Biochemist: The target is an iron-only hydrogenase system regulator from unclassified Eubacteriales, possibly just one domain. Where is the site?

Structural biologist: On a mostly helical surface and an adjoining loop. All structures and binding outcomes here are model predictions, untested at the bench.

Biochemist: The target sequence is: MQKMIIAVKLNERKENSAKFQEVISNYGDIIKFRVGISGEEQKGLIMLCAEAENKVINNLTDDLKLINELSMNIMEAPV

Our starting nanobody, numbered sequentially, is: QVQLQESGGGLVQAGGSLRLSCAASGNIFSLNIVGWYRQAPGKEREFVAAIIGESLTSYADSVKGRFTISRDNAKNTVYLQMNSLKPEDTAVYYCASNGRDYWGQGTQVTVSS

In silico complex, binder last:
């Protein structure tokens, strides 16, 4: 069981937002928090907190990588 | 257990077209995300295209405008239409599902100049 912070940057708000929502809909049970950050230079920045086994976290991040031009950083959350 | 089977590969001249199929045994509808990947000899496997849900699609830059991914839920199948093929598209093509947990055996695509 791991708790991870996942930062995601989307390059287009509407189309990639729909793809993002479809991906994370498969992982609703493990996502504890989701926070979006607004700003011209930070458009499409979203922070996720997910808690699951490593395999499930990897499945989530692998699916997120299917979104074109998505940037992602992951860190272990303090527990 | 989900099994994926690719088909439709072959030898084609540059500029030609092929359609690949990814057929699933089992519950492909529980696999909301399906992608195509390819691996040329001596190279790492690379992303080609994905369908996310019913109709949302994502493509590698190298194939945009030439390749189209689609799904037919009645046939439990995902397709990759490959047009304007180039020699650099030569590879073994694999389909994979959600989180890349399930992979097919691959189908060879060879594009001659």
């Amino acid at each position: 069981m791991q708790k991870m912070i996942i930062a995601v940057k989307l390059n287009e708000r509407k189309e990639n937002s729909a793809k993002f929502q479809e991906v994370i809909s498969n992982y609703g049970d493990i996502i504890k928090f989701r926070v979006g950050i607004s700003g011209e230079e930070q458009k499409g920045l979203i922070m996720l907190c997910a808690e699951a086994e490593n395999k499930v976290i990897n499945n989530l991040t692998d699916d997120l990588k299917l979104i074109n031009e998505l940037s992602m950083n992951i860190m272990e959350a303090p527990v | 257990q989900v099994q994926l089977q690719e088909s439709g590969g072959g030898l084609v001249q540059a500029g030609g077209s092929l359609r690949l199929s990814c057929a699933a045994s089992g519950n492909i509808f529980s696999l909301n995300i399906v992608g195509w990947y390819r691996q040329a000899p001596g190279k790492e496997r690379e992303f080609v295209a994905a369908i996310i849900g019913e109709s949302l699609t994502s493509y590698a830059d190298s194939v945009k405008g030439r390749f189209t991914i689609s799904r037919d839920n009645a046939k439990n199948t995902v397709y990759l239409q490959m047009n304007s093929l180039k020699p650099e598209d030569t590879a073994v093509y694999y389909c994979a599902s959600n989180g890349r947990d399930y992979w097919g055996q691959g189908t060879q695509v060879t594009v001659s100049s």

Trial 1 makes L56→F and D101→N. In CDR2, L56 rests against target A18 and K19; in CDR3, D101 forms a salt bridge with target K55 and hydrogen-bonds to target N59. What happens?

Structural biologist: It ranks far lower, with no reliable placement. Asparagine lacks the charge for that salt bridge, though the bulky phenylalanine may also hurt.

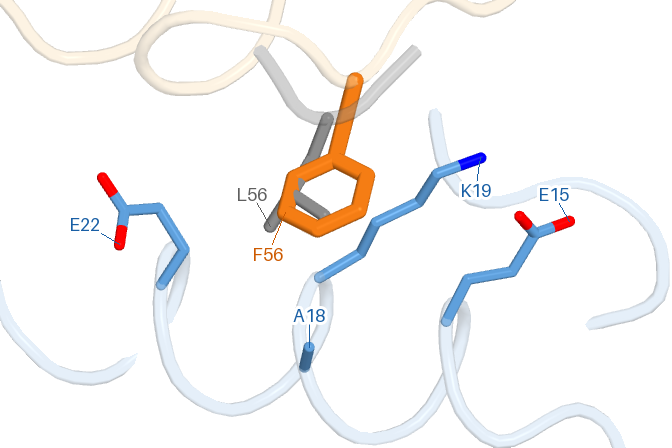
L56→F near target E15, A18, K19 and E22, with the old side chain gray, the new orange and target residues blue. Only one of the repeated predictions is pictured each time, with dashes for its possible hydrogen bonds; a bond that most other predictions lack is treated as absent in the text.

Biochemist: Trial 2 tries G53→D and S58→I in CDR2. G53 grazes target E22, while S58 hydrogen-bonds to target N68 and the L66 backbone.

Structural biologist: Predicted binding is much worse, and the pose is uncertain. Aspartate may repel target E22, and isoleucine has no hydroxyl for those bonds.

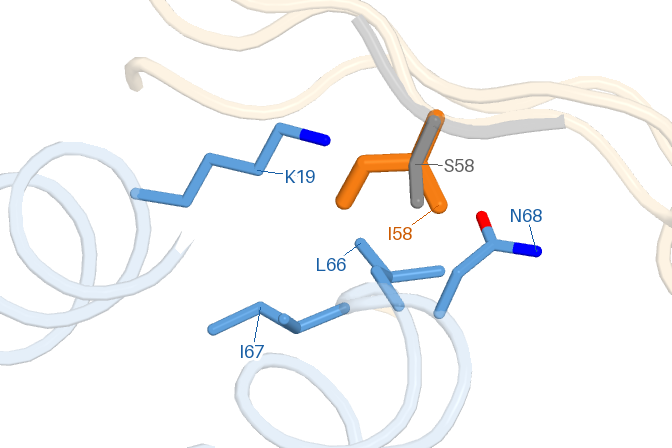
S58→I overlaid on the earlier pose, near target K19, L66, I67 and N68.

Biochemist: Trial 3 pairs S58→T, at that same serine, with N98→K in CDR3, where N98 brushes target D63.

Structural biologist: It ranks lower and has no dependable pose. Threonine keeps the hydroxyl, so its extra methyl or the long lysine may fit poorly.

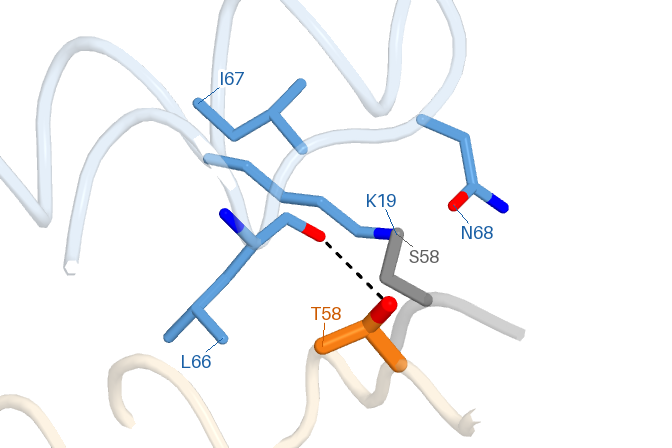
S58→T near target K19, L66, I67 and N68.

Biochemist: Trial 4 brings I52→V and G99→L. CDR2's I52 lies against target K19 and E22; CDR3's G99 backbone hydrogen-bonds to target D63.

Structural biologist: I expect a much weaker binder, with no settled pose. Valine may underfill its space, but the leucine could equally be responsible.

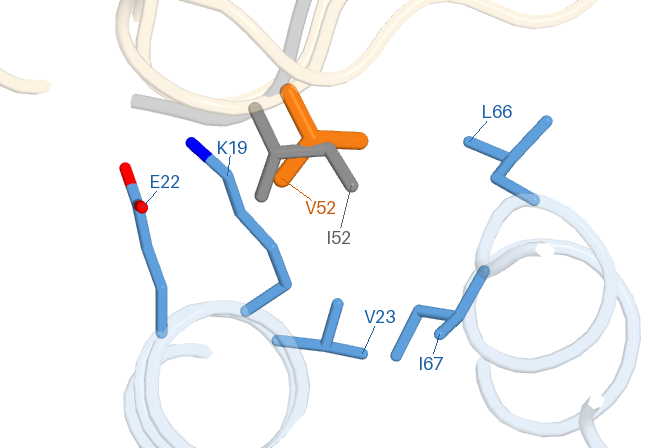
I52→V near target K19, E22, V23, L66 and I67.

Biochemist: What about trial 5, I33→H and L56→M? CDR1's I33 contacts target V23 and D63, and L56 covers target A18 and K19.

Structural biologist: The ranking drops sharply, and the placement is unreliable. Polar histidine may suit target V23 poorly, and methionine is floppier than leucine.

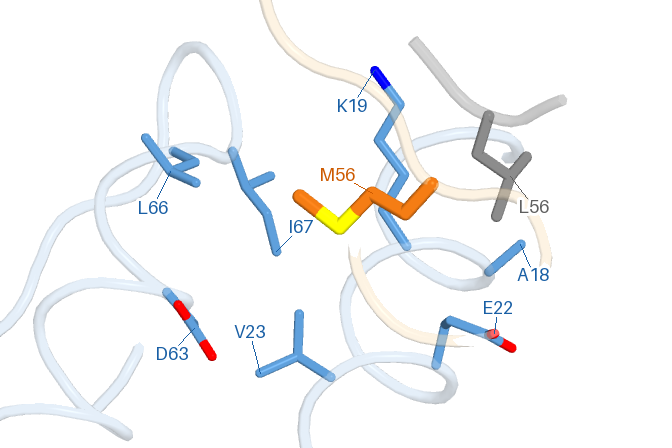
L56→M with target A18, K19, E22 and V23.

Biochemist: Trial 6 combines I52→F, against target K19 and E22, with T57→I, where CDR2's backbone hydrogen-bonds to target K19.

Structural biologist: This is predicted to bind more tightly and becomes the current lead. F52 keeps the old contacts and reaches target V23, L66 and I67, while I57 retains the backbone bond. Binder N32 gains hydrogen bonds to target S25 and the E22 backbone. The ring probably fills a hydrophobic patch, although neither replacement is tested alone.

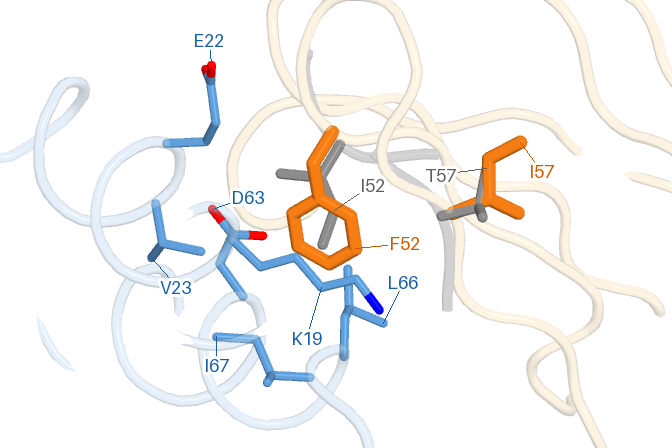
I52→F and T57→I with target K19, E22, V23, L66 and I67.

Biochemist: Trial 7 makes L56→G and G99→S. L56 now touches target E15, A18 and K19, and G99's backbone bonds to target D63.

Structural biologist: It ranks below the current lead. G56 only skims target E15 and K19, S99's backbone bonds to target N59 instead, and binder N32 loses its added bonds. Lost leucine packing is a plausible cause.

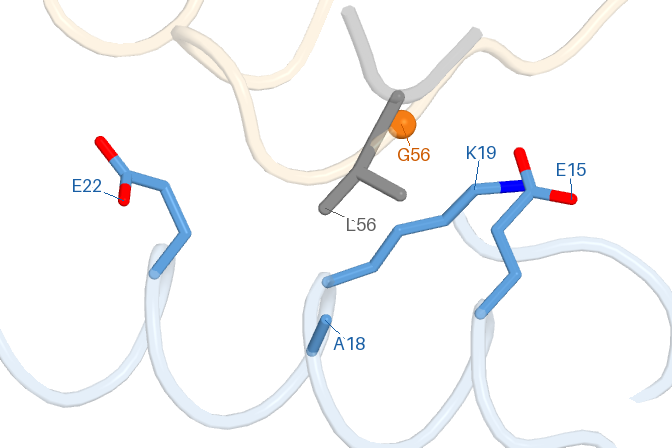
L56→G near target E15, A18, K19 and E22.

Biochemist: Trial 8 has F52→I and R100→K. F52 spans target K19, E22, V23, L66 and I67; CDR3's R100 forms a salt bridge with target D62.

Structural biologist: Weaker binding is predicted. I52 reaches only target K19 and E22, and K100 hardly meets target D62. Either loss could matter.

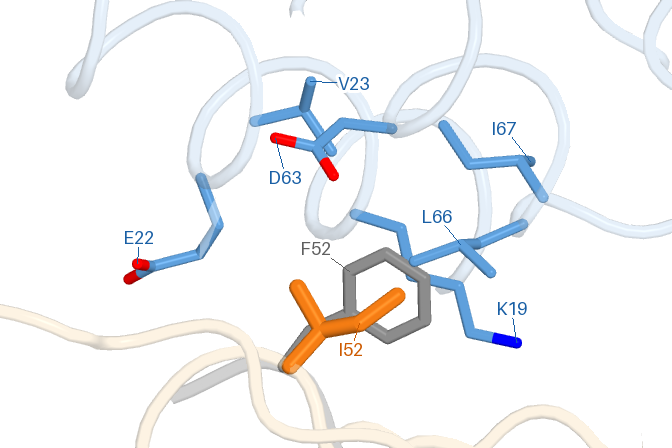
F52→I with target K19, E22, V23, L66 and I67.

Biochemist: Trial 9 couples the same F52→I with F29→S in CDR1, where F29 has no lasting target contact.

Structural biologist: This is expected to be a weaker binder. S29 stays clear of the target, and I52 again misses target V23, L66 and I67. The shared loss suggests that the ring matters.

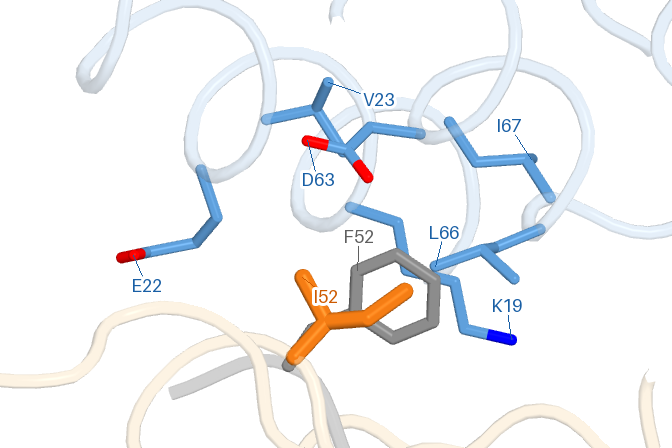
F52→I beside target K19, E22, V23, L66 and I67.

Biochemist: Trial 10 introduces V34→M and G99→Q. CDR1's V34 makes no stable contact, and G99 has its backbone bond to target D63.

Structural biologist: It ranks higher, so both replacements enter the current lead. M34 remains off the interface. Q99 lies against target N26 and Y27, hydrogen-bonds to the N26 backbone, and bonds to target N59 through its own backbone. Binder N98 now engages target N59, D62 and D63. The wider CDR3 contact probably helps, though methionine could contribute indirectly.

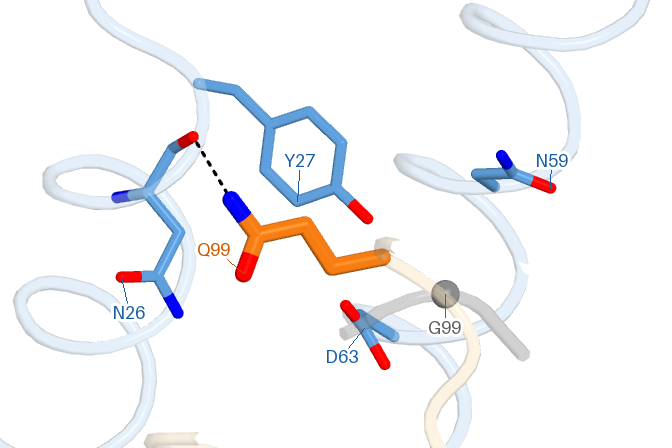
G99→Q with target N26, Y27, N59 and D63.

Biochemist: Trial 11 tries S58→R and N98→I. S58 hydrogen-bonds to target K19, N68 and the L66 backbone. N98 touches target D62 and bonds to D63 and, through its own backbone, N59.

Structural biologist: It is predicted to bind far worse, without a trustworthy pose. Arginine may crowd or repel target K19, and isoleucine's side chain cannot hydrogen-bond.

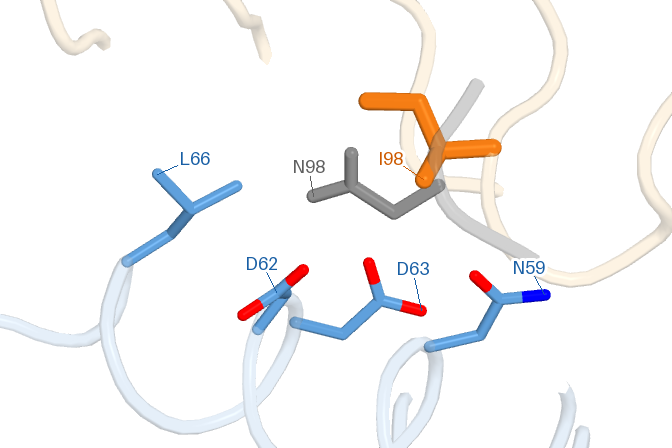
N98→I near target N59, D62, D63 and L66.

Biochemist: Trial 12 makes G53→P and Y59→D in CDR2. G53 brushes target E22, and Y59's backbone bonds to target N68.

Structural biologist: It ranks much lower, with its position unresolved. Proline may distort the loop, and losing the tyrosine ring could unsettle the neighboring strand.

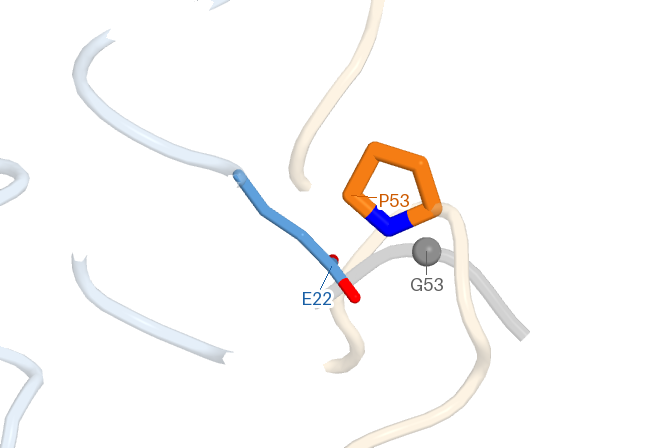
G53→P beside target E22.

Biochemist: Trial 13 combines L56→I, against target A18 and K19, with N98→V, facing target N59, D62 and D63.

Structural biologist: Far weaker binding is expected, and no convincing pose emerges. Both side chains branch close to the backbone and may fit awkwardly; valine also cannot replace asparagine's bond to target D63.

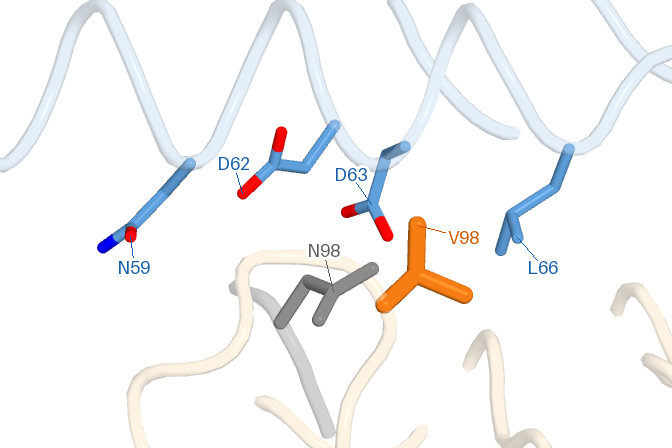
N98→V overlaid on the earlier pose, near target N59, D62, D63 and L66.

Biochemist: Trial 14 takes those same residues, with the same contacts, to L56→V and N98→S.

Structural biologist: It falls far below the current lead in rank. V56 retains only target K19, S98 bonds to target N26 and Y27 instead, and binder A50 leaves target L66. The shorter side chains may let the nanobody shift.

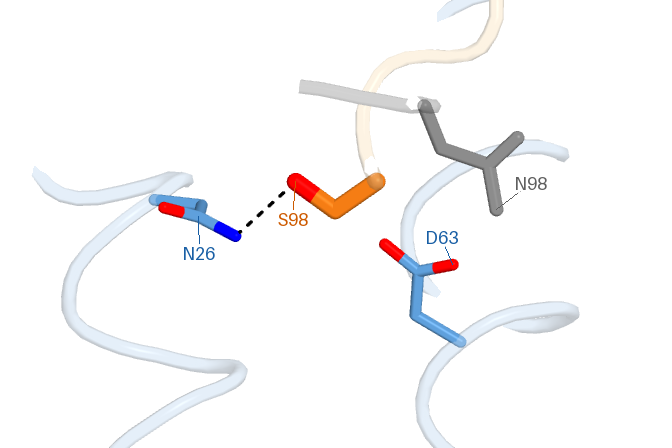
N98→S with target N26 and D63, the old binder overlaid on the new pose.

Biochemist: Trial 15 pairs S58→T, at the serine bonding to target K19, L66 and N68, with N98→I, at the asparagine bonding to target N59 and D63.

Structural biologist: The prediction is much worse binding. T58 keeps the bonds to target K19 and L66 but loses N68, while I98 scarcely reaches target D63. Losing polar anchors in both loops may explain it.

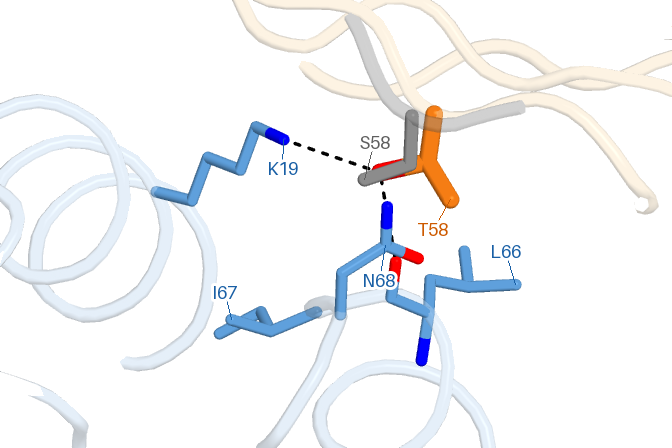
S58→T with target K19, L66, I67 and N68.

Biochemist: Trial 16 brings I33→G and Y59→S. I33 sits against target V23 and D63, and Y59's backbone bonds to target N68.

Structural biologist: It ranks far lower and cannot be placed reliably. Glycine offers target V23 no side chain, and serine may support the strand less well than tyrosine.

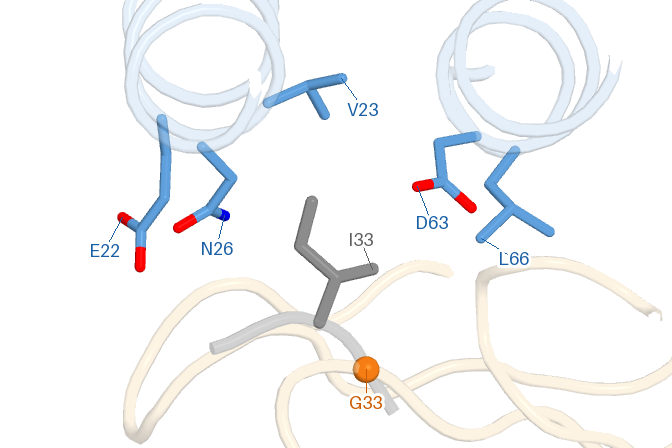
I33→G near target E22, V23, N26, D63 and L66.

Biochemist: Trial 17 makes Q99→Y and R100→G. Q99 contacts target N26, Y27 and N59; R100 no longer has a consistent partner.

Structural biologist: This is expected to be a stronger binder and becomes the current lead. Y99 lies against target N26 and Y27, its backbone bonding to Y27, while G100 just grazes target N59. The ring may offer better packing, or glycine may ease the loop's turn.

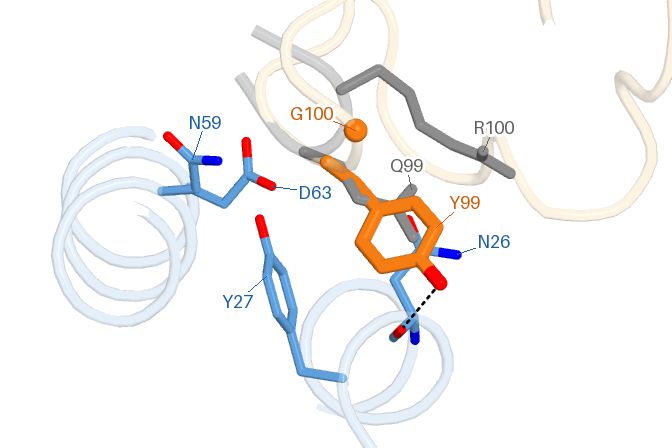
Q99→Y and R100→G with target N26, Y27, N59 and D63.

Biochemist: Trial 18 tries N98→E and Y99→Q. N98 bonds to target N59 and D63, and Y99 rests on target N26 and Y27.

Structural biologist: It is predicted to bind much more weakly, with no credible pose. Glutamine served at this position earlier, so I suspect glutamate repelling target D62 and D63, though losing the ring may contribute.

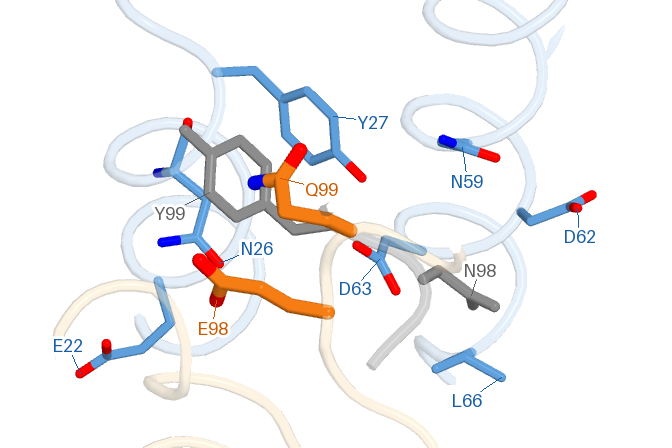
N98→E and Y99→Q overlaid on the earlier pose, near target N26, Y27, N59, D62 and D63.

Biochemist: Which design is best overall?

Structural biologist: The one from trial 17, which ranks far above the start and has a confidently predicted interface. It carries V34→M, I52→F, T57→I, G99→Y and R100→G: QVQLQESGGGLVQAGGSLRLSCAASGNIFSLNIMGWYRQAPGKEREFVAAIFGESLISYADSVKGRFTISRDNAKNTVYLQMNSLKPEDTAVYYCASNYGDYWGQGTQVTVSS

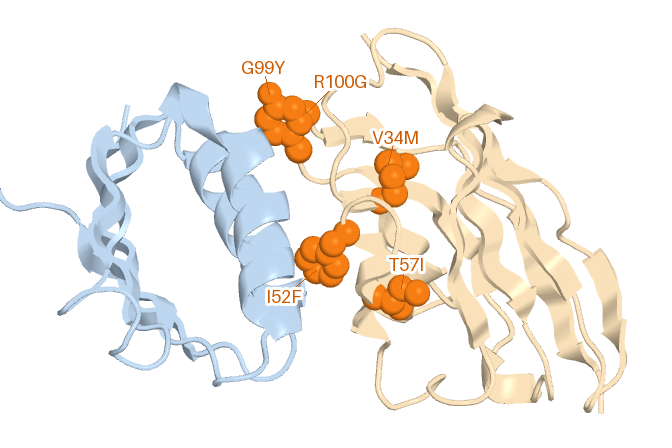
The final complex, with the target pale blue, the binder pale orange and changed side chains as orange spheres.

Biochemist: So what does this target want from a binder?

Structural biologist: The predictions favor a hydrophobic center: an aromatic F52 reaching target V23, L66 and I67, supported by binder I33, F47 and A50, with L56 over target A18 and K19. They also favor Y99 against target N26 and Y27. Around these sit polar anchors: binder N32 for target E22, S25 and N26, a small S58 for target K19, L66 and N68, N98 for target D63, and an acidic D101 for target K55.

They disfavor shrinking binder position 52, losing the side chain of I33, replacing G53, L56, S58, Y59 or N98, and putting acids beside the target's acidic residues. Every replacement comes paired with another, so these individual preferences remain inferences.